# Swaps in an antibody Fv against protein adenylyltransferase

The target is protein adenylyltransferase, possibly a single domain of it: MHPLICEKISEIARVARRRRVRRLGIFGSATSDRFDPAASDIDFVVEFEPMTPAEHAEAYFGLAEDLARLFCRKIDLVERSAIRNPIFRESVEGTCKDVYAVA

The starting Fv, with heavy and light chains each numbered sequentially: VH: QVQLVQSGAEVKKPGASVKVSCKGSGYTFDFSITHWVRQAPGQRLEWIGEIFPKFSVPKYNQKFKGRVTLTVDISASTAYMELSSLRSEDTAVYYCAREDLLQYRDNPLDIWGQGTLVTVSS VL: DVVMTQSPLSLPVTPGEPASISCRSSQSLLGRNGYTDLNWYLQKPGQSPQLLIYGVSNRFSGVPDRFSGSGSGTDFTLKISRVEAEDVGVYYCMQSSLTPITFGQGTKVEIK

Backbone model:
Amino acid sequence: MHPLICEKISEIARVARRRRVRRLGIFGSATSDRFDPAASDIDFVVEFEPMTPAEHAEAYFGLAEDLARLFCRKIDLVERSAIRNPIFRESVEGTCKDVYAVA
Amino acid sequence: QVQLVQSGAEVKKPGASVKVSCKGSGYTFDFSITHWVRQAPGQRLEWIGEIFPKFSVPKYNQKFKGRVTLTVDISASTAYMELSSLRSEDTAVYYCAREDLLQYRDNPLDIWGQGTLVTVSS
Amino acid sequence: DVVMTQSPLSLPVTPGEPASISCRSSQSLLGRNGYTDLNWYLQKPGQSPQLLIYGVSNRFSGVPDRFSGSGSGTDFTLKISRVEAEDVGVYYCMQSSLTPITFGQGTKVEIK
């Protein structure tokens, strides 16, 4: 895991807890030696606790905003359950590293 | 039950170091931040720092920069605070406290250890 | 560092009467995540601090409803609607919105 992510790991966990996240991971270049800390986007994959559609929308957009503020950059936030493409799902699962999980 | 148990009182001379332990039980230790706070006689509470055990990532109050080291032993569910180059003004009760990261409620420092008196005298 | 200033520093009370404690921060406690992490603790004589109120106004589990918190920005208040003998001790406000975490001076509540 890149030091940029490690430096903020407690803040990531606090944001995730507040947004009722069940599981949050990073994937793609942020999990590899290819990550450029000055330029790369950070890709997150998320699962939320069960909630109503209105609560879910607030949690999703709020989390994306919170993470973008925390890292001062563009982030991509993908819901695990919304991944339809099996090639993309396999790529996410193959590179994913958990940064927050409810036991 | 959720509990933090600290090591016993210490008497030290100026220039020495002290290491205080804090054993947690009844909760998920590696996903709870352990904070350290001290209280000198008649003074307000003062935050020393925190450590996230799962990743062994500490943060320090800059006031203590270079003198404090926070570590964990996850297998023993124990956090440690080491303070070096002790001075008489470091005489205080040192507390550990937890912040649970697994509930979506923001309960900062909700469970505290019993405190450890560290006395620094010539 | 955020300076937390409490008033009064000493508060003698008669049991059954209300009490109110003020806490001011040297800068806004509105965090970058949109929340205000202003908390209240009670340290009873000879004990560790115990959490009463978190996030300005939320009572911690097991805290009686006679305790309430309010405020925003830089000005916050803890109220005890009817003080009981078990409420004696030193009350601290604490902010955790900004690093480092900082505490107020404490307000000693005692029976007169």

Every complex described here is a computer model, and every binding outcome is predicted from those models rather than measured.

## Round 1: heavy Y104F and heavy D106Y

Heavy Y104F and heavy D106Y enter CDR-H3 together, and computed binding goes down sharply. In the parent sequence, the best design so far, heavy Y104 rests against target R20, while heavy D106 forms salt bridges with target R17 and R18. The swaps remove a hydroxyl at 104 and trade a small acid for a bulky ring at 106. The variant cannot be placed reliably on the target, and the effects of the swaps cannot be separated. Neither is kept.

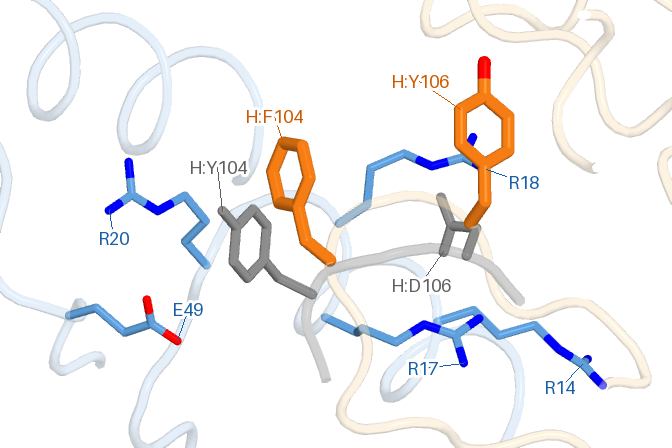
Heavy Y104F and D106Y, overlaid on the earlier pose near target R17, R18 and R20, with old side chains gray, new ones orange and target residues blue. In every panel, a dashed line is a polar contact in that particular model; the text goes by what most predictions agree on, which may be fewer bonds.

## Round 2: heavy E50W

With heavy E50W in CDR-H2, computed binding drops steeply. The glutamate forms a salt bridge with R14 on a target helix. Tryptophan is uncharged and much larger, so it probably leaves that arginine short of a partner and may crowd it, though the new complex is too uncertain to show this. Heavy E50 stays.

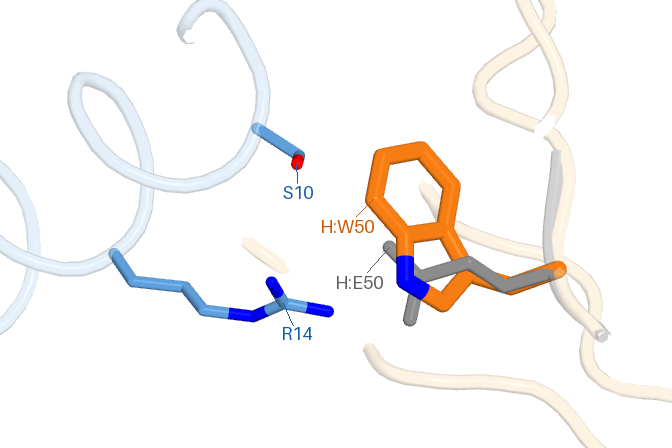
Heavy E50W, overlaid on the earlier pose beside target S10 and R14.

## Round 3: heavy F31M and light Y35F

Pairing heavy F31M in CDR-H1 with light Y35F in CDR-L1 sends computed binding up. Heavy M31 lies against target Y100, as the phenylalanine does before it, and light F35 keeps the tyrosine's contact with target R18. A flexible methionine may fit the target's ring better, and the light chain may benefit from shedding a hydroxyl, but the unchanged contacts do not say which swap helps. Both join the parent sequence.

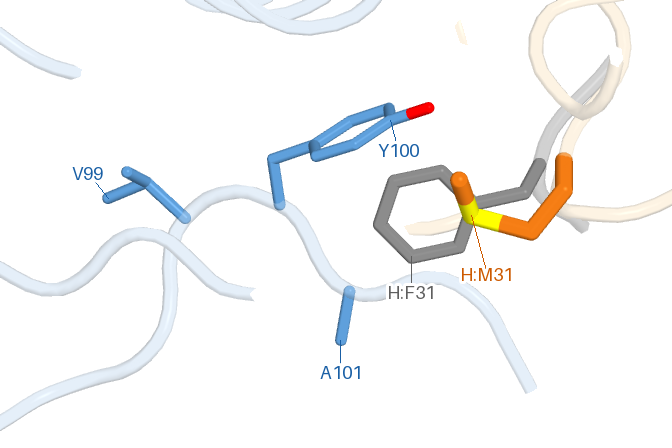
Heavy F31M beside target V99, Y100 and A101.

## Round 4: light R32S

Light R32S, in CDR-L1, leaves computed binding about level. Light R32 touches target R69, bringing positive charges close together. Serine keeps the contact, removes the repulsion and adds a hydrogen bond to the same residue. The apparently better chemistry brings no clear gain, perhaps because this spot contributes little here. The parent sequence retains arginine.

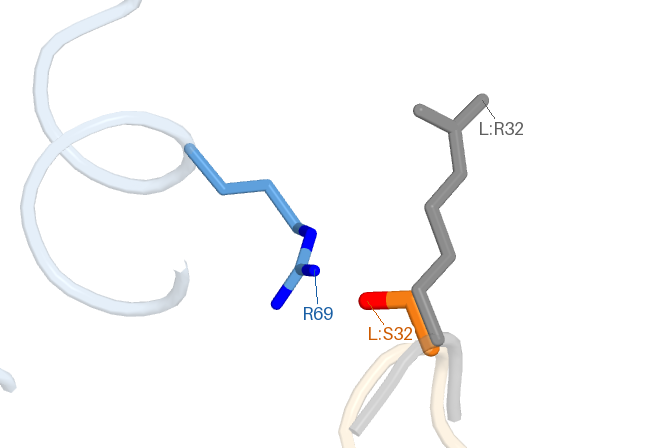
Light R32S next to target R69.

## Round 5: heavy Y104P

After heavy Y104P in CDR-H3, computed binding is essentially unchanged. In the current parent sequence the tyrosine only grazes target R17, and proline does the same. Since losing the aromatic ring and constraining the backbone make so little difference, this side chain seems to carry little of the interface. The swap is not adopted.

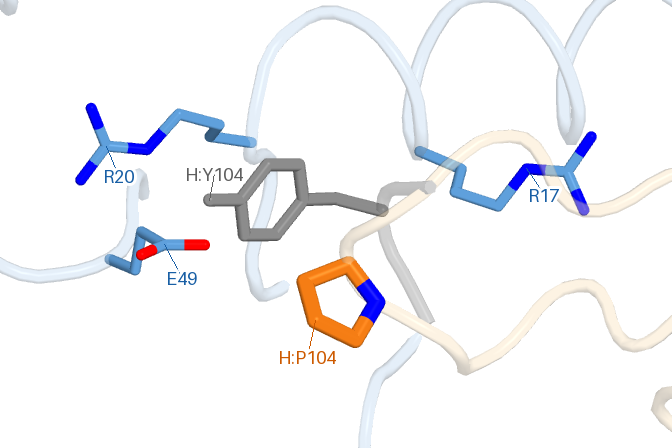
Heavy Y104P with target R17, R20 and E49.

## Round 6: heavy D106Y

Heavy D106Y now comes alone, and computed binding goes up. The aspartate's salt bridge with target R18 gives way to a hydrogen bond from the backbone of heavy Y106 to target R17. Elsewhere, heavy K54 gains contact with target I9 and heavy R105 gains a hydrogen bond to the backbone of target R18, while heavy E50 loses one to target S10.

The benefit may come from the loops settling differently, more than from the ring itself. The contrast with round 1 could reflect either the absence of heavy Y104F or the swaps adopted since. Heavy Y106 is carried forward.

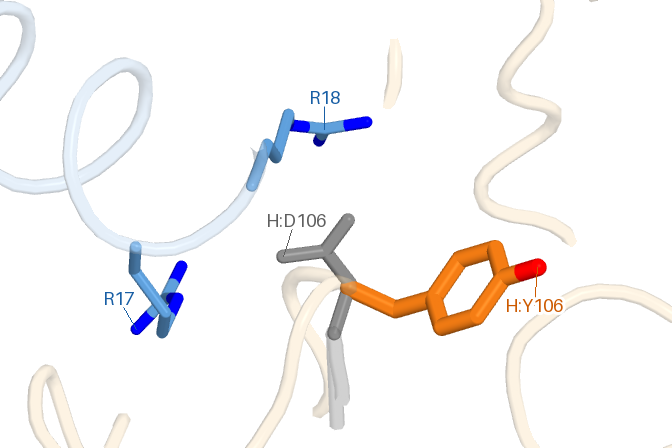
Heavy D106Y beside target R17 and R18.

## Round 7: heavy R105Q

Computed binding falls a long way with heavy R105Q in CDR-H3. The arginine lies along target R18 and R20 and hydrogen-bonds to the R18 backbone. Glutamine can also donate hydrogen bonds, but it is shorter and may not reach. No dependable arrangement emerges for the variant, so this remains an inference. The parent sequence keeps heavy R105, a positive residue among positive neighbours.

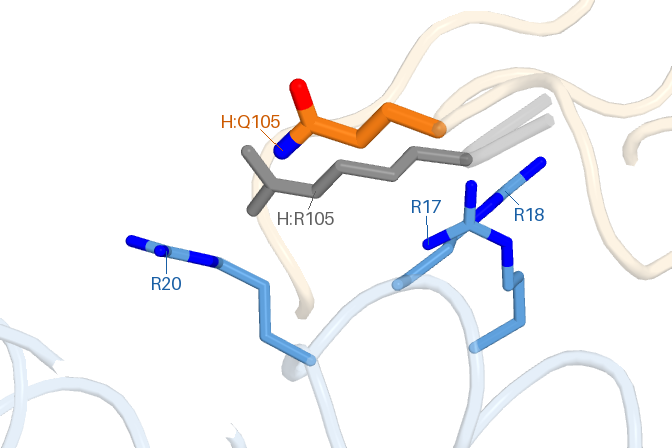
Heavy R105Q with target R17, R18 and R20.

## Round 8: heavy L102M and light F35E

This round combines heavy L102M in CDR-H3 with light F35E, and computed binding goes far down. Beforehand, heavy L102 makes a hydrophobic contact with target V102, and light F35 leans on target R18. Afterwards, the Fv has no well-defined position. Glutamate might seem a natural partner for arginine, but it gives up the ring's flat surface, while methionine loses leucine's branched shape. Either could be responsible, and both are dropped.

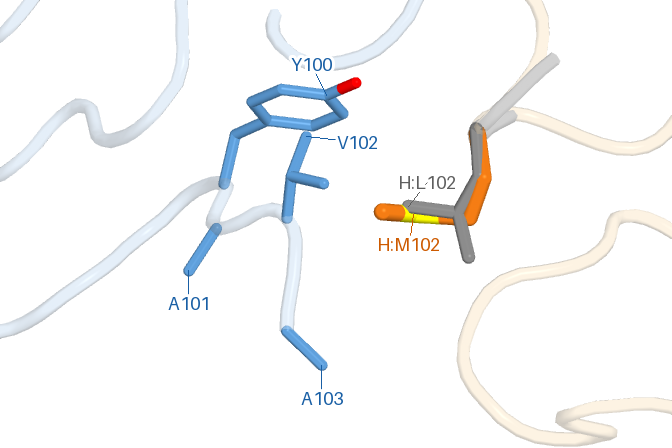
Heavy L102M, overlaid on the earlier pose near target Y100, A101, V102 and A103.

## Round 9: heavy L101G and light D37S

Together, heavy L101G in CDR-H3 and light D37S in CDR-L1 pull computed binding down heavily. Heavy L101 sits against A13 on the target helix, and its backbone hydrogen-bonds to target Y100. Light D37 forms a salt bridge with target R18. Glycine removes a hydrophobic side chain and may loosen the loop, while serine removes a charge. The variant's contacts are too uncertain to read, and neither loss can be singled out. The parent sequence stands.

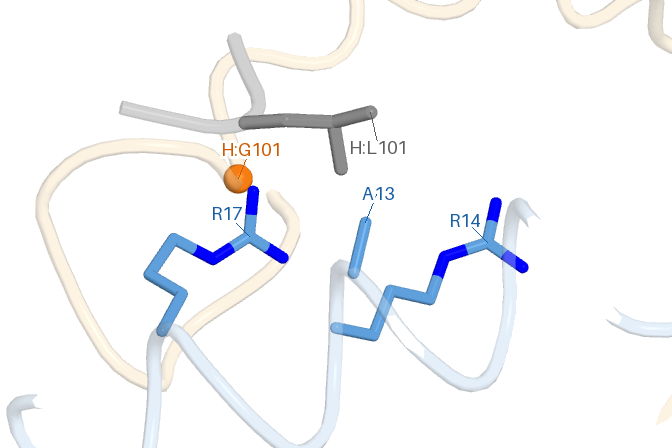
Heavy L101G, overlaid on the earlier pose near target A13, R14 and R17.

## Round 10: heavy F55M

The swap heavy F55M, in CDR-H2, brings a large fall in computed binding. The phenylalanine covers a hydrophobic patch made of target M1, C6 and I9, whereas the methionine variant yields no trustworthy complex. Both residues are hydrophobic, which suggests that the patch favors the breadth and rigidity of a ring. Methionine is set aside.

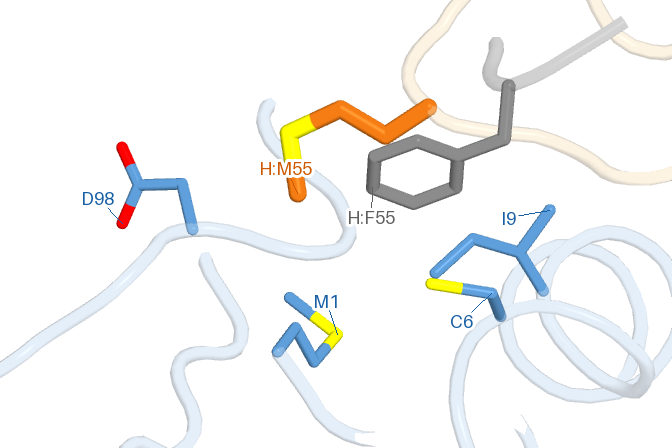
Heavy F55M with target M1, C6, I9 and D98.

## Round 11: heavy F55Y

When the same position takes heavy F55Y, computed binding rises. Tyrosine keeps the contacts with target C6 and I9 but no longer touches target M1. This fits a preference for an aromatic ring, though no new hydrogen bond appears and the contacts do not explain the advantage over phenylalanine. Heavy Y55 enters the parent sequence.

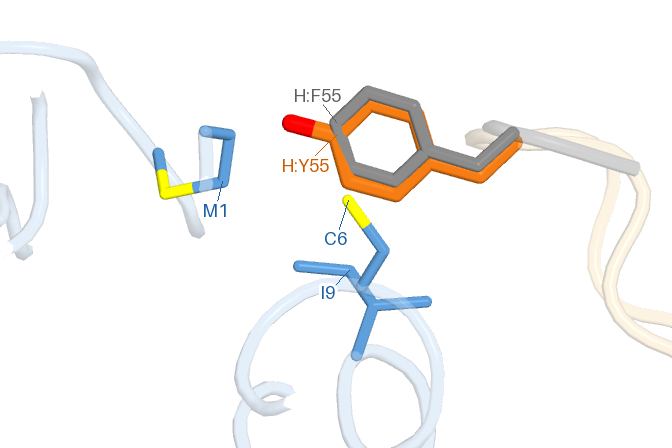
Heavy F55Y with target M1, C6 and I9.

## Round 12: light F35Y

Light F35Y restores the starting residue, and computed binding goes down markedly. Phenylalanine rests on target R18, but with the hydroxyl back, the Fv's placement becomes unreliable. The extra polar group may be hard to accommodate there. This isolates a preference for phenylalanine in the current parent sequence, although tyrosine does make the contact in the starting design. Light F35 remains.

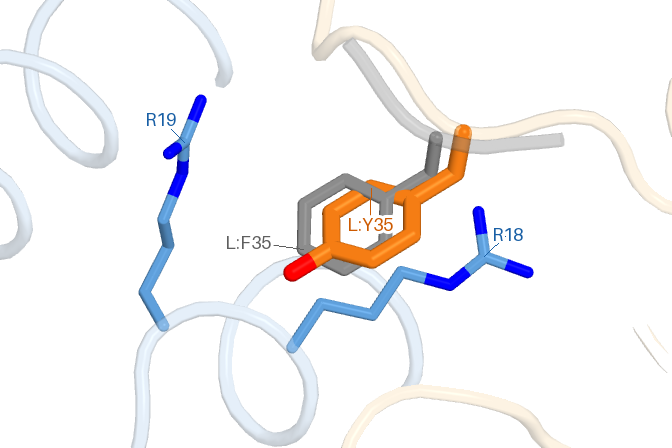
Light F35Y beside target R18 and R19.

## Round 13: heavy Y55F and light R32S

With heavy Y55F and light R32S combined, computed binding plunges. In the parent sequence, heavy Y55 meets target C6 and I9, and light R32 meets target R69. The variant gives no credible picture of either site. Undoing round 11 plausibly accounts for some of the loss, and the serine, neutral in round 4, may behave differently in this background. Their shares are unknown, and neither swap is kept.

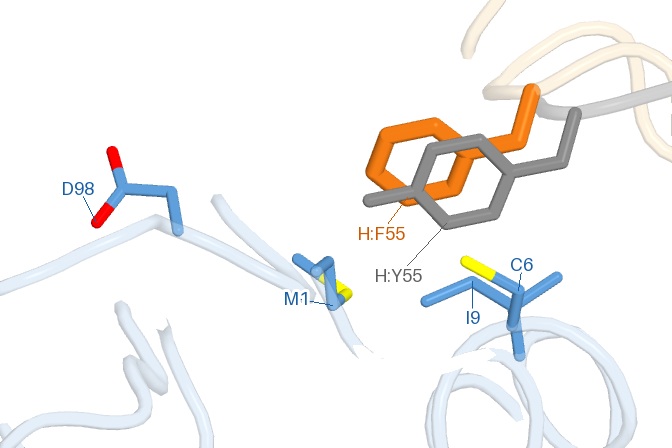
Heavy Y55F with target M1, C6, I9 and D98.

## Round 14: light D37E

Computed binding goes down by a wide margin with light D37E. The aspartate pairs with target R18 in a salt bridge, and glutamate offers the same charge on a side chain one carbon longer. The variant nevertheless fails to settle into a clear binding position, which suggests that the reach of the acid matters as well as its charge. Light D37 stays.

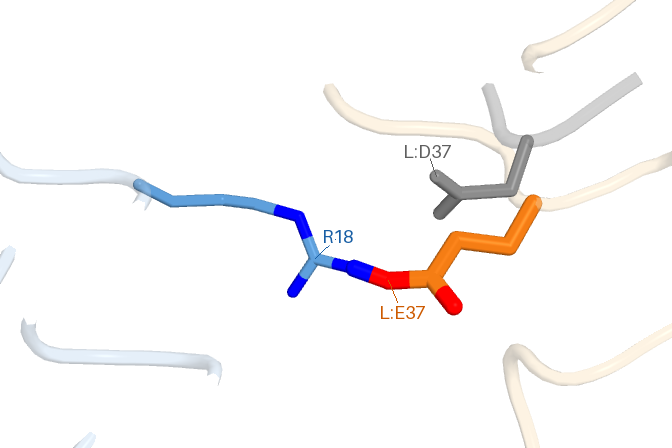
Light D37E next to target R18.

## Round 15: heavy N107D

Heavy N107D, in CDR-H3, drives computed binding far down. The asparagine's hydrogen bonds with target R17 and R18 become salt bridges, and heavy K54 gains a hydrogen bond to the backbone of target D98. These contacts look favorable and do not explain the loss. One possibility is that another acid is costly to bury where heavy E99 and light D37 already engage the same arginines. The parent sequence keeps asparagine.

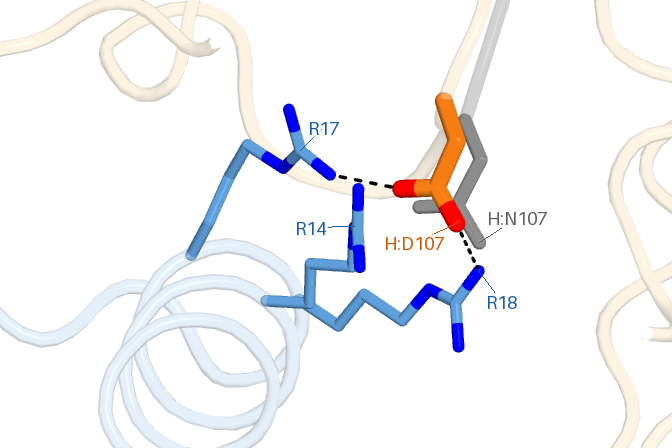
Heavy N107D with target R14, R17 and R18.

## The design with heavy F31M, F55Y, D106Y and light Y35F

The best design overall is the one from round 11, which carries these four swaps. Its computed binding is far above that of the start, and its interface is predicted with confidence.

Its sequence: VH: QVQLVQSGAEVKKPGASVKVSCKGSGYTFDMSITHWVRQAPGQRLEWIGEIFPKYSVPKYNQKFKGRVTLTVDISASTAYMELSSLRSEDTAVYYCAREDLLQYRYNPLDIWGQGTLVTVSS VL: DVVMTQSPLSLPVTPGEPASISCRSSQSLLGRNGFTDLNWYLQKPGQSPQLLIYGVSNRFSGVPDRFSGSGSGTDFTLKISRVEAEDVGVYYCMQSSLTPITFGQGTKVEIK

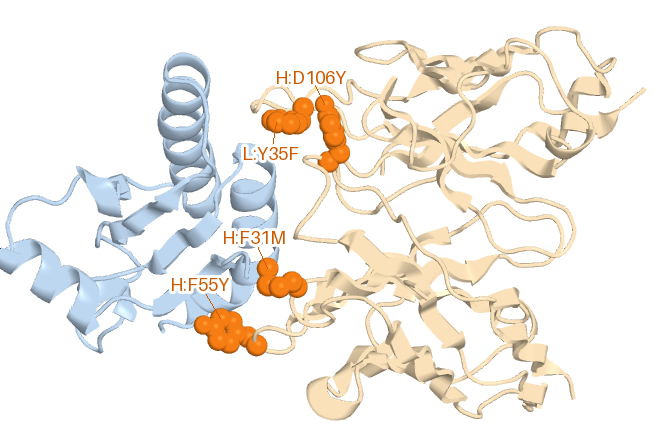
The whole final complex, with the target pale blue, the Fv pale orange and side chains that differ from the start as orange spheres.

## What this target wants from a binder

The predictions favor precisely placed acids facing the target's helical arginines: heavy E50 at R14, heavy E99 at R14 and R17, and light D37 at R18. Around them they prefer neutral asparagine at heavy 107, phenylalanine at light 35 and a long arginine at heavy 105. Tyrosine does better than aspartate at heavy 106 when swapped alone, and CDR-H3 holds target R17 partly through its backbone.

On the hydrophobic surfaces, the models favor an aromatic ring at heavy 55 against target C6 and I9, with tyrosine the best of those tried. Heavy F52 and L101 flank target A13, heavy M31 meets target Y100, and heavy L102 meets target V102, though no swap tests these individually. Heavy 104 and light 32 look more tolerant, at least in the background where each is changed alone.

The predictions argue against adding acids merely because the target is rich in arginine, replacing heavy E50 with a bulky ring, or removing the ring at heavy 55. Even small changes call for care around target R18, where a longer acid at light 37 or an added hydroxyl at light 35 sends computed binding sharply down.